Mutational analysis of an antibody Fv against the phosphocarrier protein HPr

The surface of the phosphocarrier protein HPr covered by this Fv consisted of several β-strands, their adjoining loops and the end of a helix. It mixed charged side chains with small polar groups and exposed hydrophobic residues. A computational model predicted the interfaces and judged each change in binding, so neither structures nor outcomes were measured.

Target sequence: MKSFDYVIKDPVGMHARPAAVLAKLVKESMTDVIITANGKSVDASQLMLVMGMGIKMGTKINVTIEGAKEEEAEEKLKEFFESRL

Starting Fv: VH: EVQLQESGPSLVKPSQTLSLTCSVTGDHVTVSWVSWIRKFPGNKLEYMGYIIMEDEENYHPSLKSRISITRDTSKNQYYLQLNSVTTEDTATYYCASGKGTVWGAGTTVTVSS VL: DIVLTQSPATLSVTPGDSVSLSCRASQSVNDDLHWYQQKSHESPRLLIKYASQSFSGIPSRFSGSGSGTDFTLSINSVETEDFGMYFCQQSIDQPFTFGGGTKLEIK

Backbone model:
Amino acid sequence: MKSFDYVIKDPVGMHARPAAVLAKLVKESMTDVIITANGKSVDASQLMLVMGMGIKMGTKINVTIEGAKEEEAEEKLKEFFESRL
Amino acid sequence: EVQLQESGPSLVKPSQTLSLTCSVTGDHVTVSWVSWIRKFPGNKLEYMGYIIMEDEENYHPSLKSRISITRDTSKNQYYLQLNSVTTEDTATYYCASGKGTVWGAGTTVTVSS
Amino acid sequence: DIVLTQSPATLSVTPGDSVSLSCRASQSVNDDLHWYQQKSHESPRLLIKYASQSFSGIPSRFSGSGSGTDFTLSINSVETEDFGMYFCQQSIDQPFTFGGGTKLEIK
């Protein structure tokens, strides 16, 4: 299991475009990924669930990654958040 | 890697509660996402539900009124409770990591008087 | 509920044959379709995730294709250890559902 926290910097928050990119990255990682925010935890591969979490600028999220390639997935997911959100 | 094993009774009487334990072992033993799936006689599979983190559960709608999936992180164990069983709940029960990544060996439960 | 229909129900083959197993969904599941193998007296094994992505450690003779409603699992040059049940499963909508399975057996 790998896990990291991130504070959202994008002024629009987790809107449809970055949420769709996230879902694709999660599916391509071949790992199970959980996003926790605002007291809720959801399957990060599910675009509509992620968008329903109310993630805005300044929201602290947790990303939990489980699977054989979890280290590689963690690197790619950190890069995604840092570059897009 | 991650290994899962189901345990519990092999025989349960109608109207009783079926209780199963999924024990998780392996090098990185913490698993935050566990699913329960059952296989009926005749090879029909049913996705019963899952739990993520402490208490974010998702259940099959037909089971929602009588199913409970819980966990004990200190024991690395996950629990399935199915209330008010009937002979139609006779099946092999599996736990799996994530949405179905690695499966346990399965445990066969017969519901009979 | 999304219904997954697998065909054929039984496929009898000789080792060395190449085969295709079909899974059709009652509505689009995009790429959220997965393939499992279950041999006699074993637990299910994940083969293919998200229509076409081979899971770790799966022999290259297994491949998946399709999107939307029509999906195929292909096995190139079937080996004796490949005989057993094959199930598709969708994860786009709850309840998650399985197909009825295809039995791959020796001719």

Numbering runs sequentially along each chain, without a standard antibody scheme. Binder residues are marked VH or VL, and target residues HPr. Each mutant was made from and compared with the current lead, initially the starting Fv.

1. VH Ile52Pro with VH Glu56Arg was predicted to be severely damaging. The mutant could not be placed reliably on the target. In the starting CDR-H2, Ile52 had rested against HPr Ile34, Ser41 and Val42, and Glu56 against HPr Ser41. Proline may have distorted the loop, although the charge reversal could also have contributed.

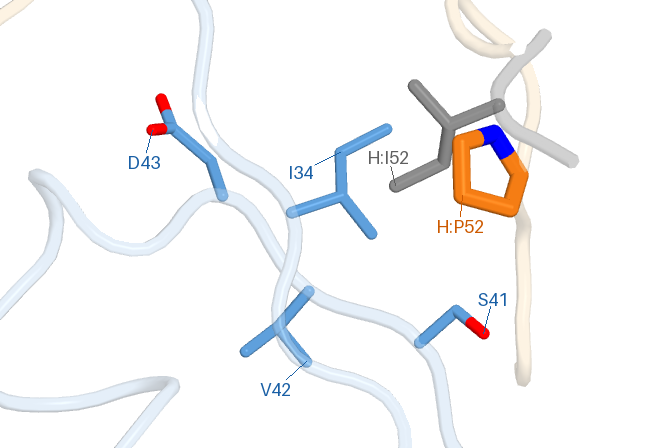
VH Ile52Pro beside HPr Ile34, Ser41, Val42 and Asp43, with the old side chain in gray, the new one in orange and target residues in blue. These views use one predicted model apiece and draw its polar contacts as dashes; only those that persist from model to model count as bonds in the text.

2. VH Glu56Asp with VH Thr101Arg increased predicted affinity. In CDR-H3, Thr101 had hydrogen-bonded to HPr Asp32. Arginine formed a salt bridge there, reached HPr Glu66 and Gly67, and hydrogen-bonded to the Glu66 backbone. The shorter VH Asp56 made no consistent contact, so the long cation on this acidic patch was the likelier source of the gain. This mutant became the current lead.

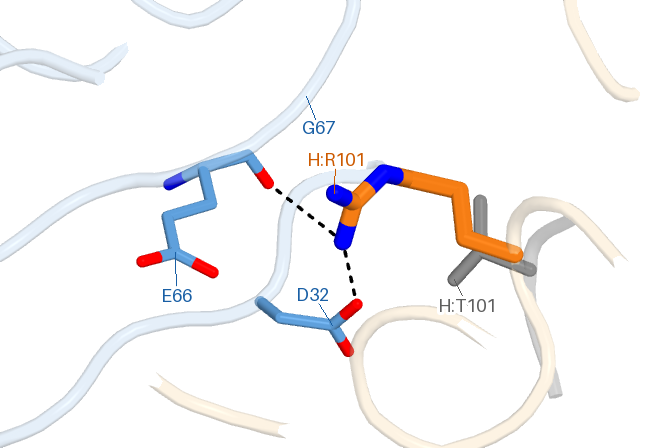
VH Thr101Arg beside HPr Asp32, Glu66 and Gly67.

3. The mutant carrying VH Thr30Ser, Val31Ala and Arg101Asn was predicted to bind worse. Asparagine hydrogen-bonded to HPr Asp32 but lacked the charge for a salt bridge and lost the contacts with HPr Glu66 and Gly67. In CDR-H1, Ser30 only grazed HPr Met1, which threonine had contacted, while position 31 stayed peripheral. Either loss could have mattered.

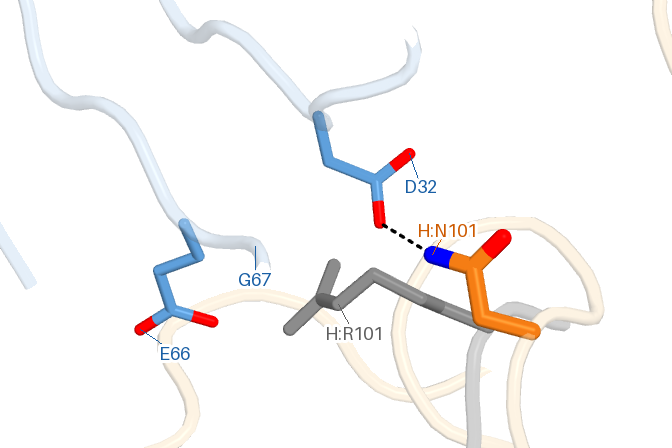
VH Arg101Asn beside HPr Asp32, Glu66 and Gly67.

4. With VH Ile52Arg and VH Lys99His, predicted affinity decreased sharply. No dependable binding arrangement emerged. The mutations put a charge against the hydrophobic HPr Ile34 and Val42 and removed the CDR-H3 lysine that had formed a salt bridge with HPr Asp43 and a hydrogen bond to HPr Ser45.

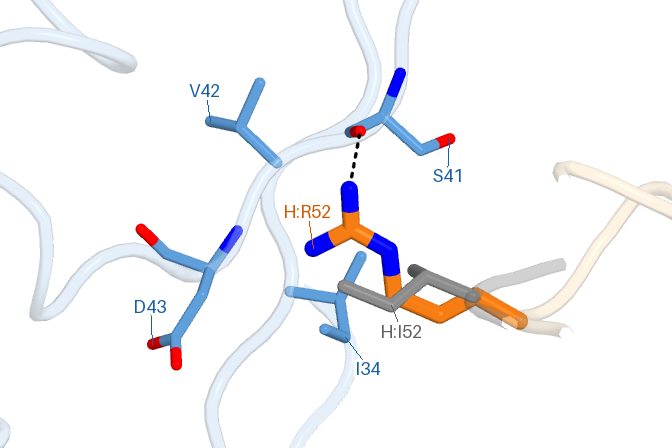
VH Ile52Arg beside HPr Ile34, Ser41, Val42 and Asp43.

5. VH Lys99His with VL Phe55Met was predicted to be damaging. Histidine, shorter than lysine and mostly uncharged, only brushed HPr Asp43, losing the salt bridge and the bond to HPr Ser45. VL Met55 preserved the contact with HPr Met30, although VL Lys49 lost its own, and VH Arg101 lost its bond to the HPr Glu66 backbone. The milder outcome suggested that VH Arg52 had added to the damage in mutant 4.

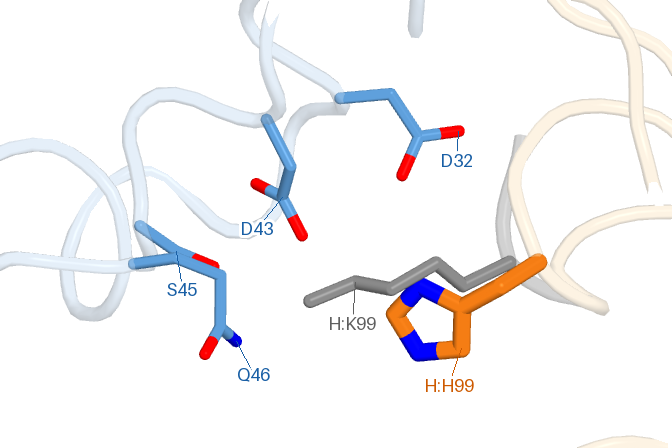
VH Lys99His beside HPr Asp32, Asp43, Ser45 and Gln46.

6. The combination of VH Ser32Ala, VH Ile52Leu and VL Phe55Tyr was predicted to be advantageous. VH Ala32 gave up a side-chain hydrogen bond to HPr Glu66 but kept the backbone one. VH Leu52 covered the same residues as isoleucine, and VL Tyr55 made only slight contact with HPr Met30. The gains lay elsewhere: the backbones of VH Met53 and Lys99 bonded to HPr Ser41 and Asp32, respectively, and VH Glu54 met HPr Thr36. The loops may have settled more favorably, but no single mutation could be credited. All three were carried forward.

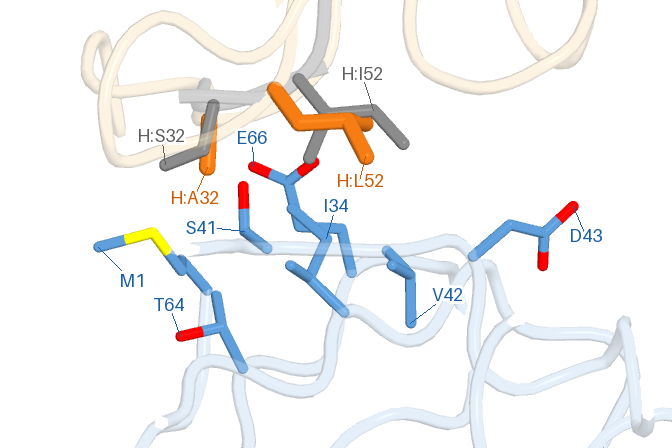
VH Ile52Leu and Ser32Ala beside HPr Met1, Ile34, Ser41, Val42 and Glu66.

7. VH Tyr50Pro with VH Ser97Arg was predicted to bind far worse. The resulting complex was too uncertain to interpret. The original residues had only skimmed HPr Asp43 and Asp32, respectively, so lost contacts explained little. Proline or a bulky arginine at the base of a binding loop may have disturbed the Fv itself.

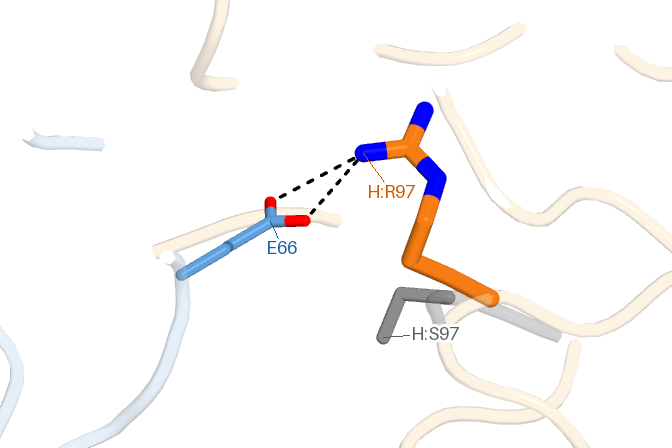
VH Ser97Arg beside HPr Glu66.

8. Introducing VH Trp33Tyr and VH Asp56Gln caused a large decrease in predicted affinity. The CDR-H1 tryptophan had spanned HPr Asp32, Ile34 and Asp43, with a backbone bond to HPr Glu66. Tyrosine retained only Ile34 and Asp43, and VH Leu52 and Met53 also lost HPr Ile34, suggesting that the larger ring organized this cluster. VH Asp56 had by now settled against HPr Lys40 and Ser41; glutamine stayed there but lost a hydrogen bond to the Ser41 backbone. A new salt bridge from VH Arg101 to HPr Glu66 did not compensate.

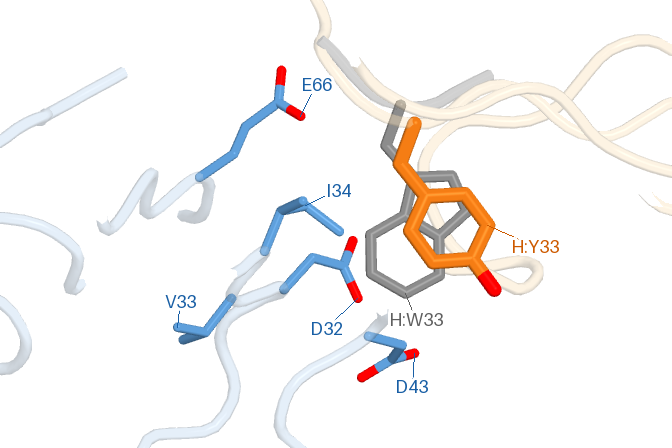
VH Trp33Tyr beside HPr Asp32, Ile34, Asp43 and Glu66.

9. VH Trp33Lys, VH Asp56Gly and VL Asp93Gln together were predicted to be highly damaging. VH Lys33 formed a salt bridge with HPr Asp43 but abandoned the surface that tryptophan had covered, including HPr Ile34. VH Gly56 lost HPr Lys40 and scarcely reached Ser41, while VL position 93 made no lasting contact in either form. An added charge pair apparently could not replace the lost packing.

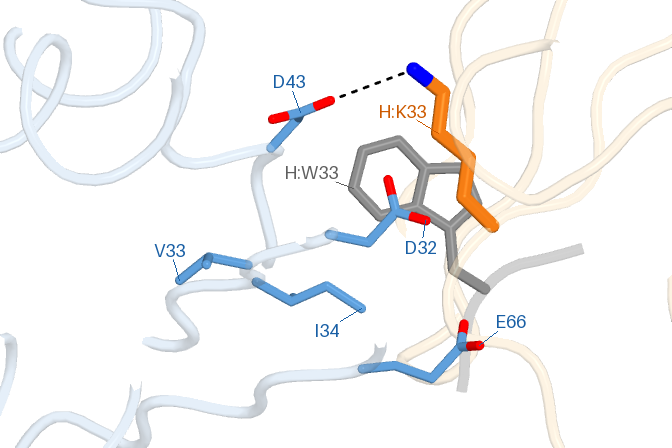
VH Trp33Lys beside HPr Asp32, Ile34, Asp43 and Glu66.

10. Predicted affinity decreased with VH Ala32Met and VH Leu52Gly. Methionine spread across HPr Asp32 to Ile34 and Thr64 to Glu66, but without alanine's backbone bond to Glu66. Glycine vacated the patch at HPr Ile34, Ser41 and Val42, and the neighboring VH Met53 and Glu54 lost contacts with HPr Ser41, Thr64 and Thr36. New contacts elsewhere, including salt bridges to HPr Glu66 and Lys27, seemed not to offset the loosening of CDR-H2.

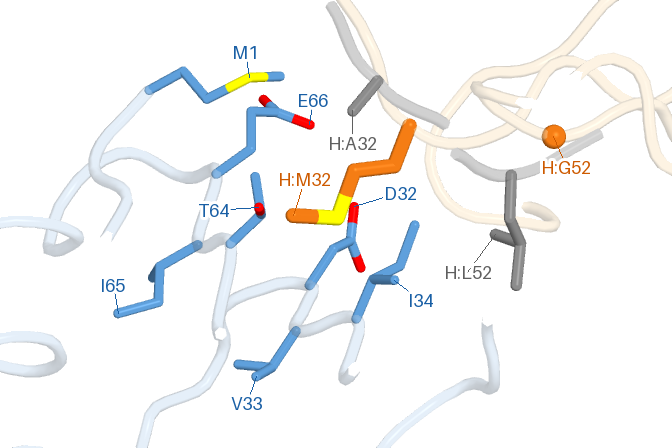
VH Ala32Met and Leu52Gly beside HPr Asp32, Val33, Ile34, Thr64 and Glu66.

11. The pairing of VH Trp33Lys and VL Ser91Arg was predicted to bind much worse. Its position on the target was unresolved. Besides removing the tryptophan, it placed a long cation in CDR-L3, where the Ser91 backbone had bonded to HPr Gln46. Because VH Lys33 had still allowed a defined complex in mutant 9, crowding by the arginine may have added to the disruption.

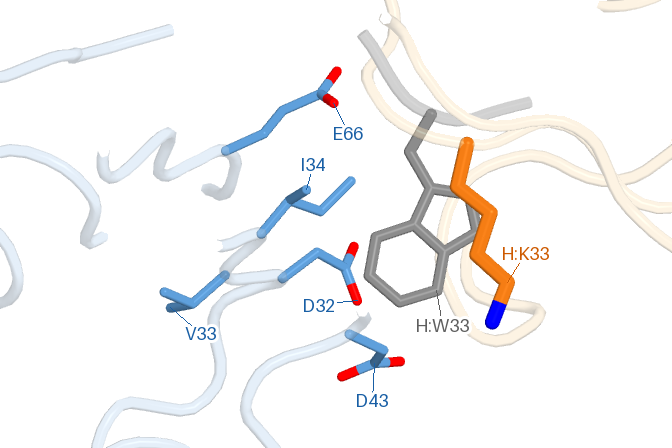
VH Trp33Lys beside HPr Asp32, Val33, Ile34, Asp43 and Glu66.

12. VH Met53Gln with VL Gln53Met was predicted to bind better. VH Gln53 kept methionine's contacts with HPr Ile34 and Thr64 and the backbone bond to HPr Ser41, while adding hydrogen bonds to HPr Thr36 and Thr64. In CDR-L2, Met53 maintained contact with HPr Met30 and extended to HPr Glu28. Each plausibly suited its surroundings, an amide beside hydroxyls and a nonpolar chain beside methionine, though their contributions were not separated. This mutant became the current lead.

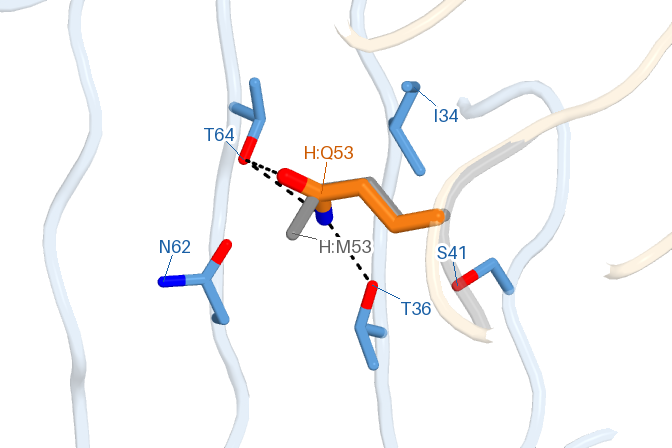
VH Met53Gln beside HPr Ile34, Thr36, Ser41, Asn62 and Thr64.

13. VH Thr30Trp with VH Ser97Val lowered predicted affinity. Despite its size, tryptophan contacted only HPr Met1, as threonine had, and valine remained on the fringe of HPr Asp32 and Glu66. The backbone bond from VH Lys99 to HPr Asp32 disappeared, perhaps because the branched valine shifted CDR-H3.

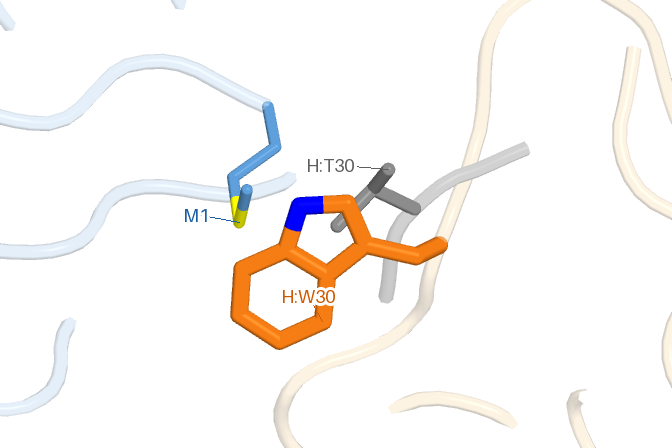
VH Thr30Trp beside HPr Met1.

14. Combining VH Leu52Gly with VL Tyr50Ile was predicted to be severely damaging. No trustworthy complex was obtained. The mutations removed both the side chain covering HPr Ile34, Ser41 and Val42 and the CDR-L2 ring lying against HPr Lys27. Weakening two separate regions could explain why this mutant fared worse than mutant 10, which also carried VH Gly52.

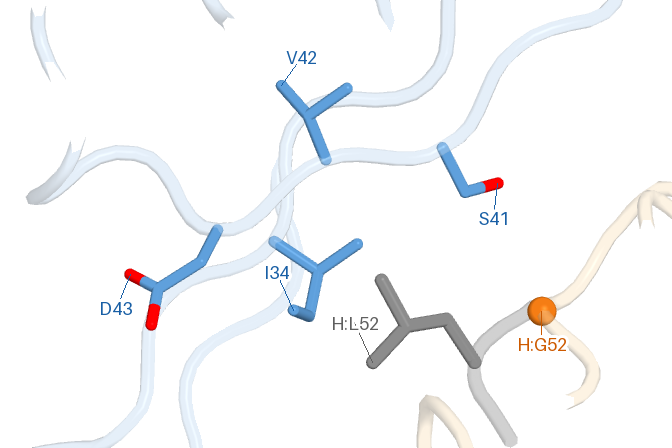
VH Leu52Gly beside HPr Ile34, Ser41, Val42 and Asp43.

15. For VH Arg101Tyr with VL Tyr50Ile, predicted affinity fell steeply. VH Tyr101 touched HPr Asp32 and bonded to the HPr Met30 backbone, but lost the salt bridge and the contacts with HPr Glu66 and Gly67. VL Ile50 hardly reached HPr Lys27, and VH Gln53 no longer rested against HPr Thr64. Both mutations probably contributed.

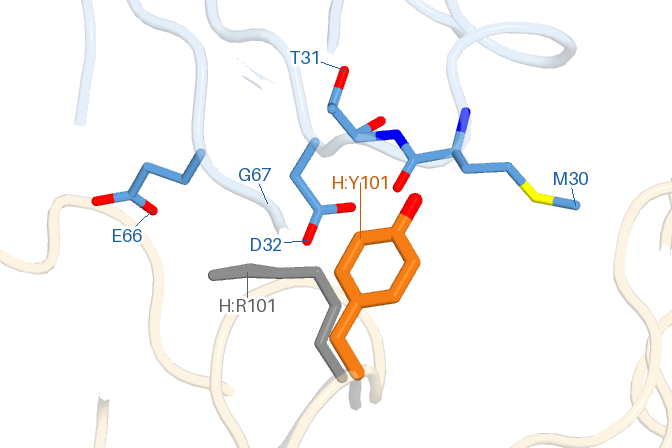
VH Arg101Tyr beside HPr Met30, Asp32, Glu66 and Gly67.

16. VH Arg101Val with VL Tyr50Phe was predicted to bind far worse. Phenylalanine preserved the contact with HPr Lys27 and added HPr Met30, whereas the short, neutral valine only grazed HPr Asp32. Loss of the arginine was therefore the more evident cause, although a role for the VL tyrosine hydroxyl could not be excluded.

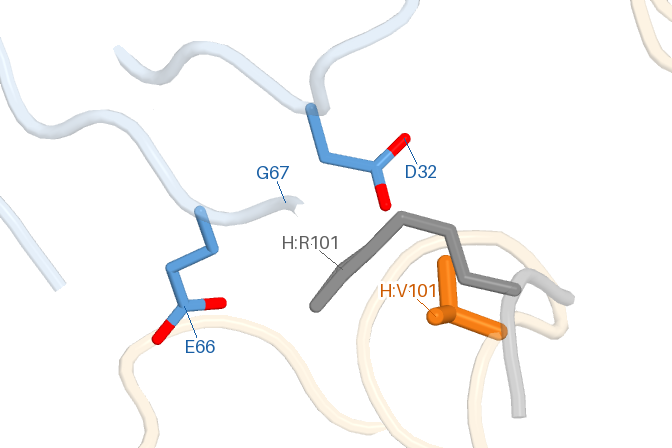
VH Arg101Val beside HPr Asp32, Glu66 and Gly67.

17. VH Gly98Asp with VL Tyr50Lys produced a large drop in predicted affinity. The mutant had no well-defined binding mode. VH Gly98 had lain at the edge of HPr Asp32, and VL Tyr50 against HPr Lys27. Each mutation thus brought like charges together, making repulsion a plausible explanation.

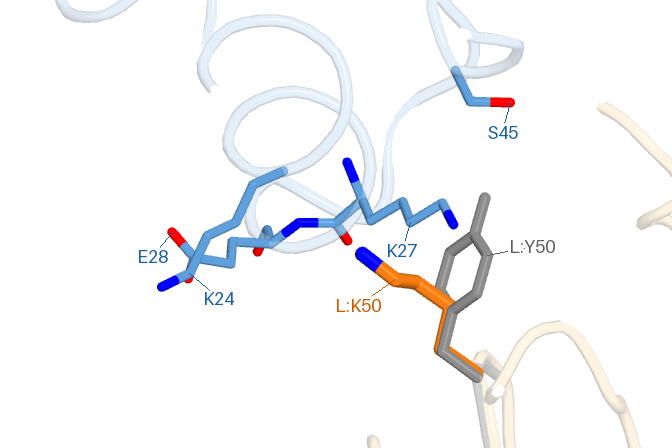
VL Tyr50Lys, laid onto the earlier design's pose, beside HPr Lys24, Lys27, Glu28 and Ser45.

Mutant 12 was the best design overall, with a confidently modelled interface and predicted binding far better than that of the starting Fv. It carried VH Ser32Ala, Ile52Leu, Met53Gln, Glu56Asp and Thr101Arg, together with VL Gln53Met and Phe55Tyr.

Final Fv: VH: EVQLQESGPSLVKPSQTLSLTCSVTGDHVTVAWVSWIRKFPGNKLEYMGYILQEDDENYHPSLKSRISITRDTSKNQYYLQLNSVTTEDTATYYCASGKGRVWGAGTTVTVSS VL: DIVLTQSPATLSVTPGDSVSLSCRASQSVNDDLHWYQQKSHESPRLLIKYASMSYSGIPSRFSGSGSGTDFTLSINSVETEDFGMYFCQQSIDQPFTFGGGTKLEIK

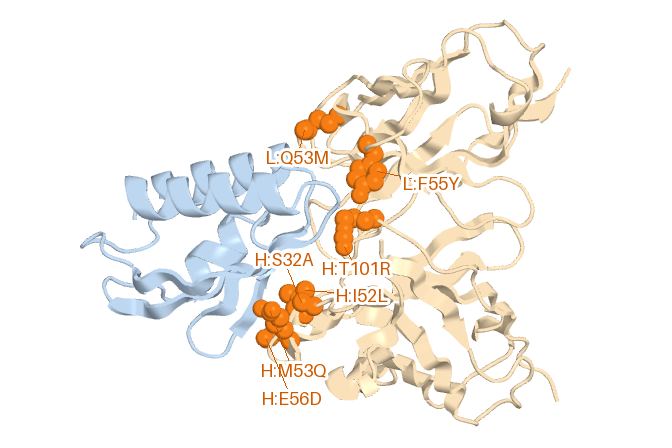
The whole final complex, with HPr in pale blue, the Fv in pale orange and side chains that differ from the start as orange spheres.

Although mutations were always tested in combination, the predictions favored a hydrophobic center bordered by complementary charges. Around HPr Ile34 and Val42, they favored tryptophan at VH 33 and a branched aliphatic residue such as leucine at VH 52. The acidic residues were best met by long cations, with VH Lys99 at HPr Asp43 and VH Arg101 at HPr Asp32. Glutamine at VH 53 suited HPr Thr36 and Thr64, and aspartate at VH 56 sat beside HPr Lys40 and Ser41. Near HPr Lys27 and Met30, the preferred design used VL Asp32 for a salt bridge and VL Tyr50, Met53 and Tyr55 for packing.

The predictions argued against shrinking or charging VH 33 and 52, replacing the CDR-H3 cations with neutral residues, introducing proline in CDR-H2, adding bulk at VH 97 or VL 91, and placing like charges opposite HPr Asp32 or Lys27.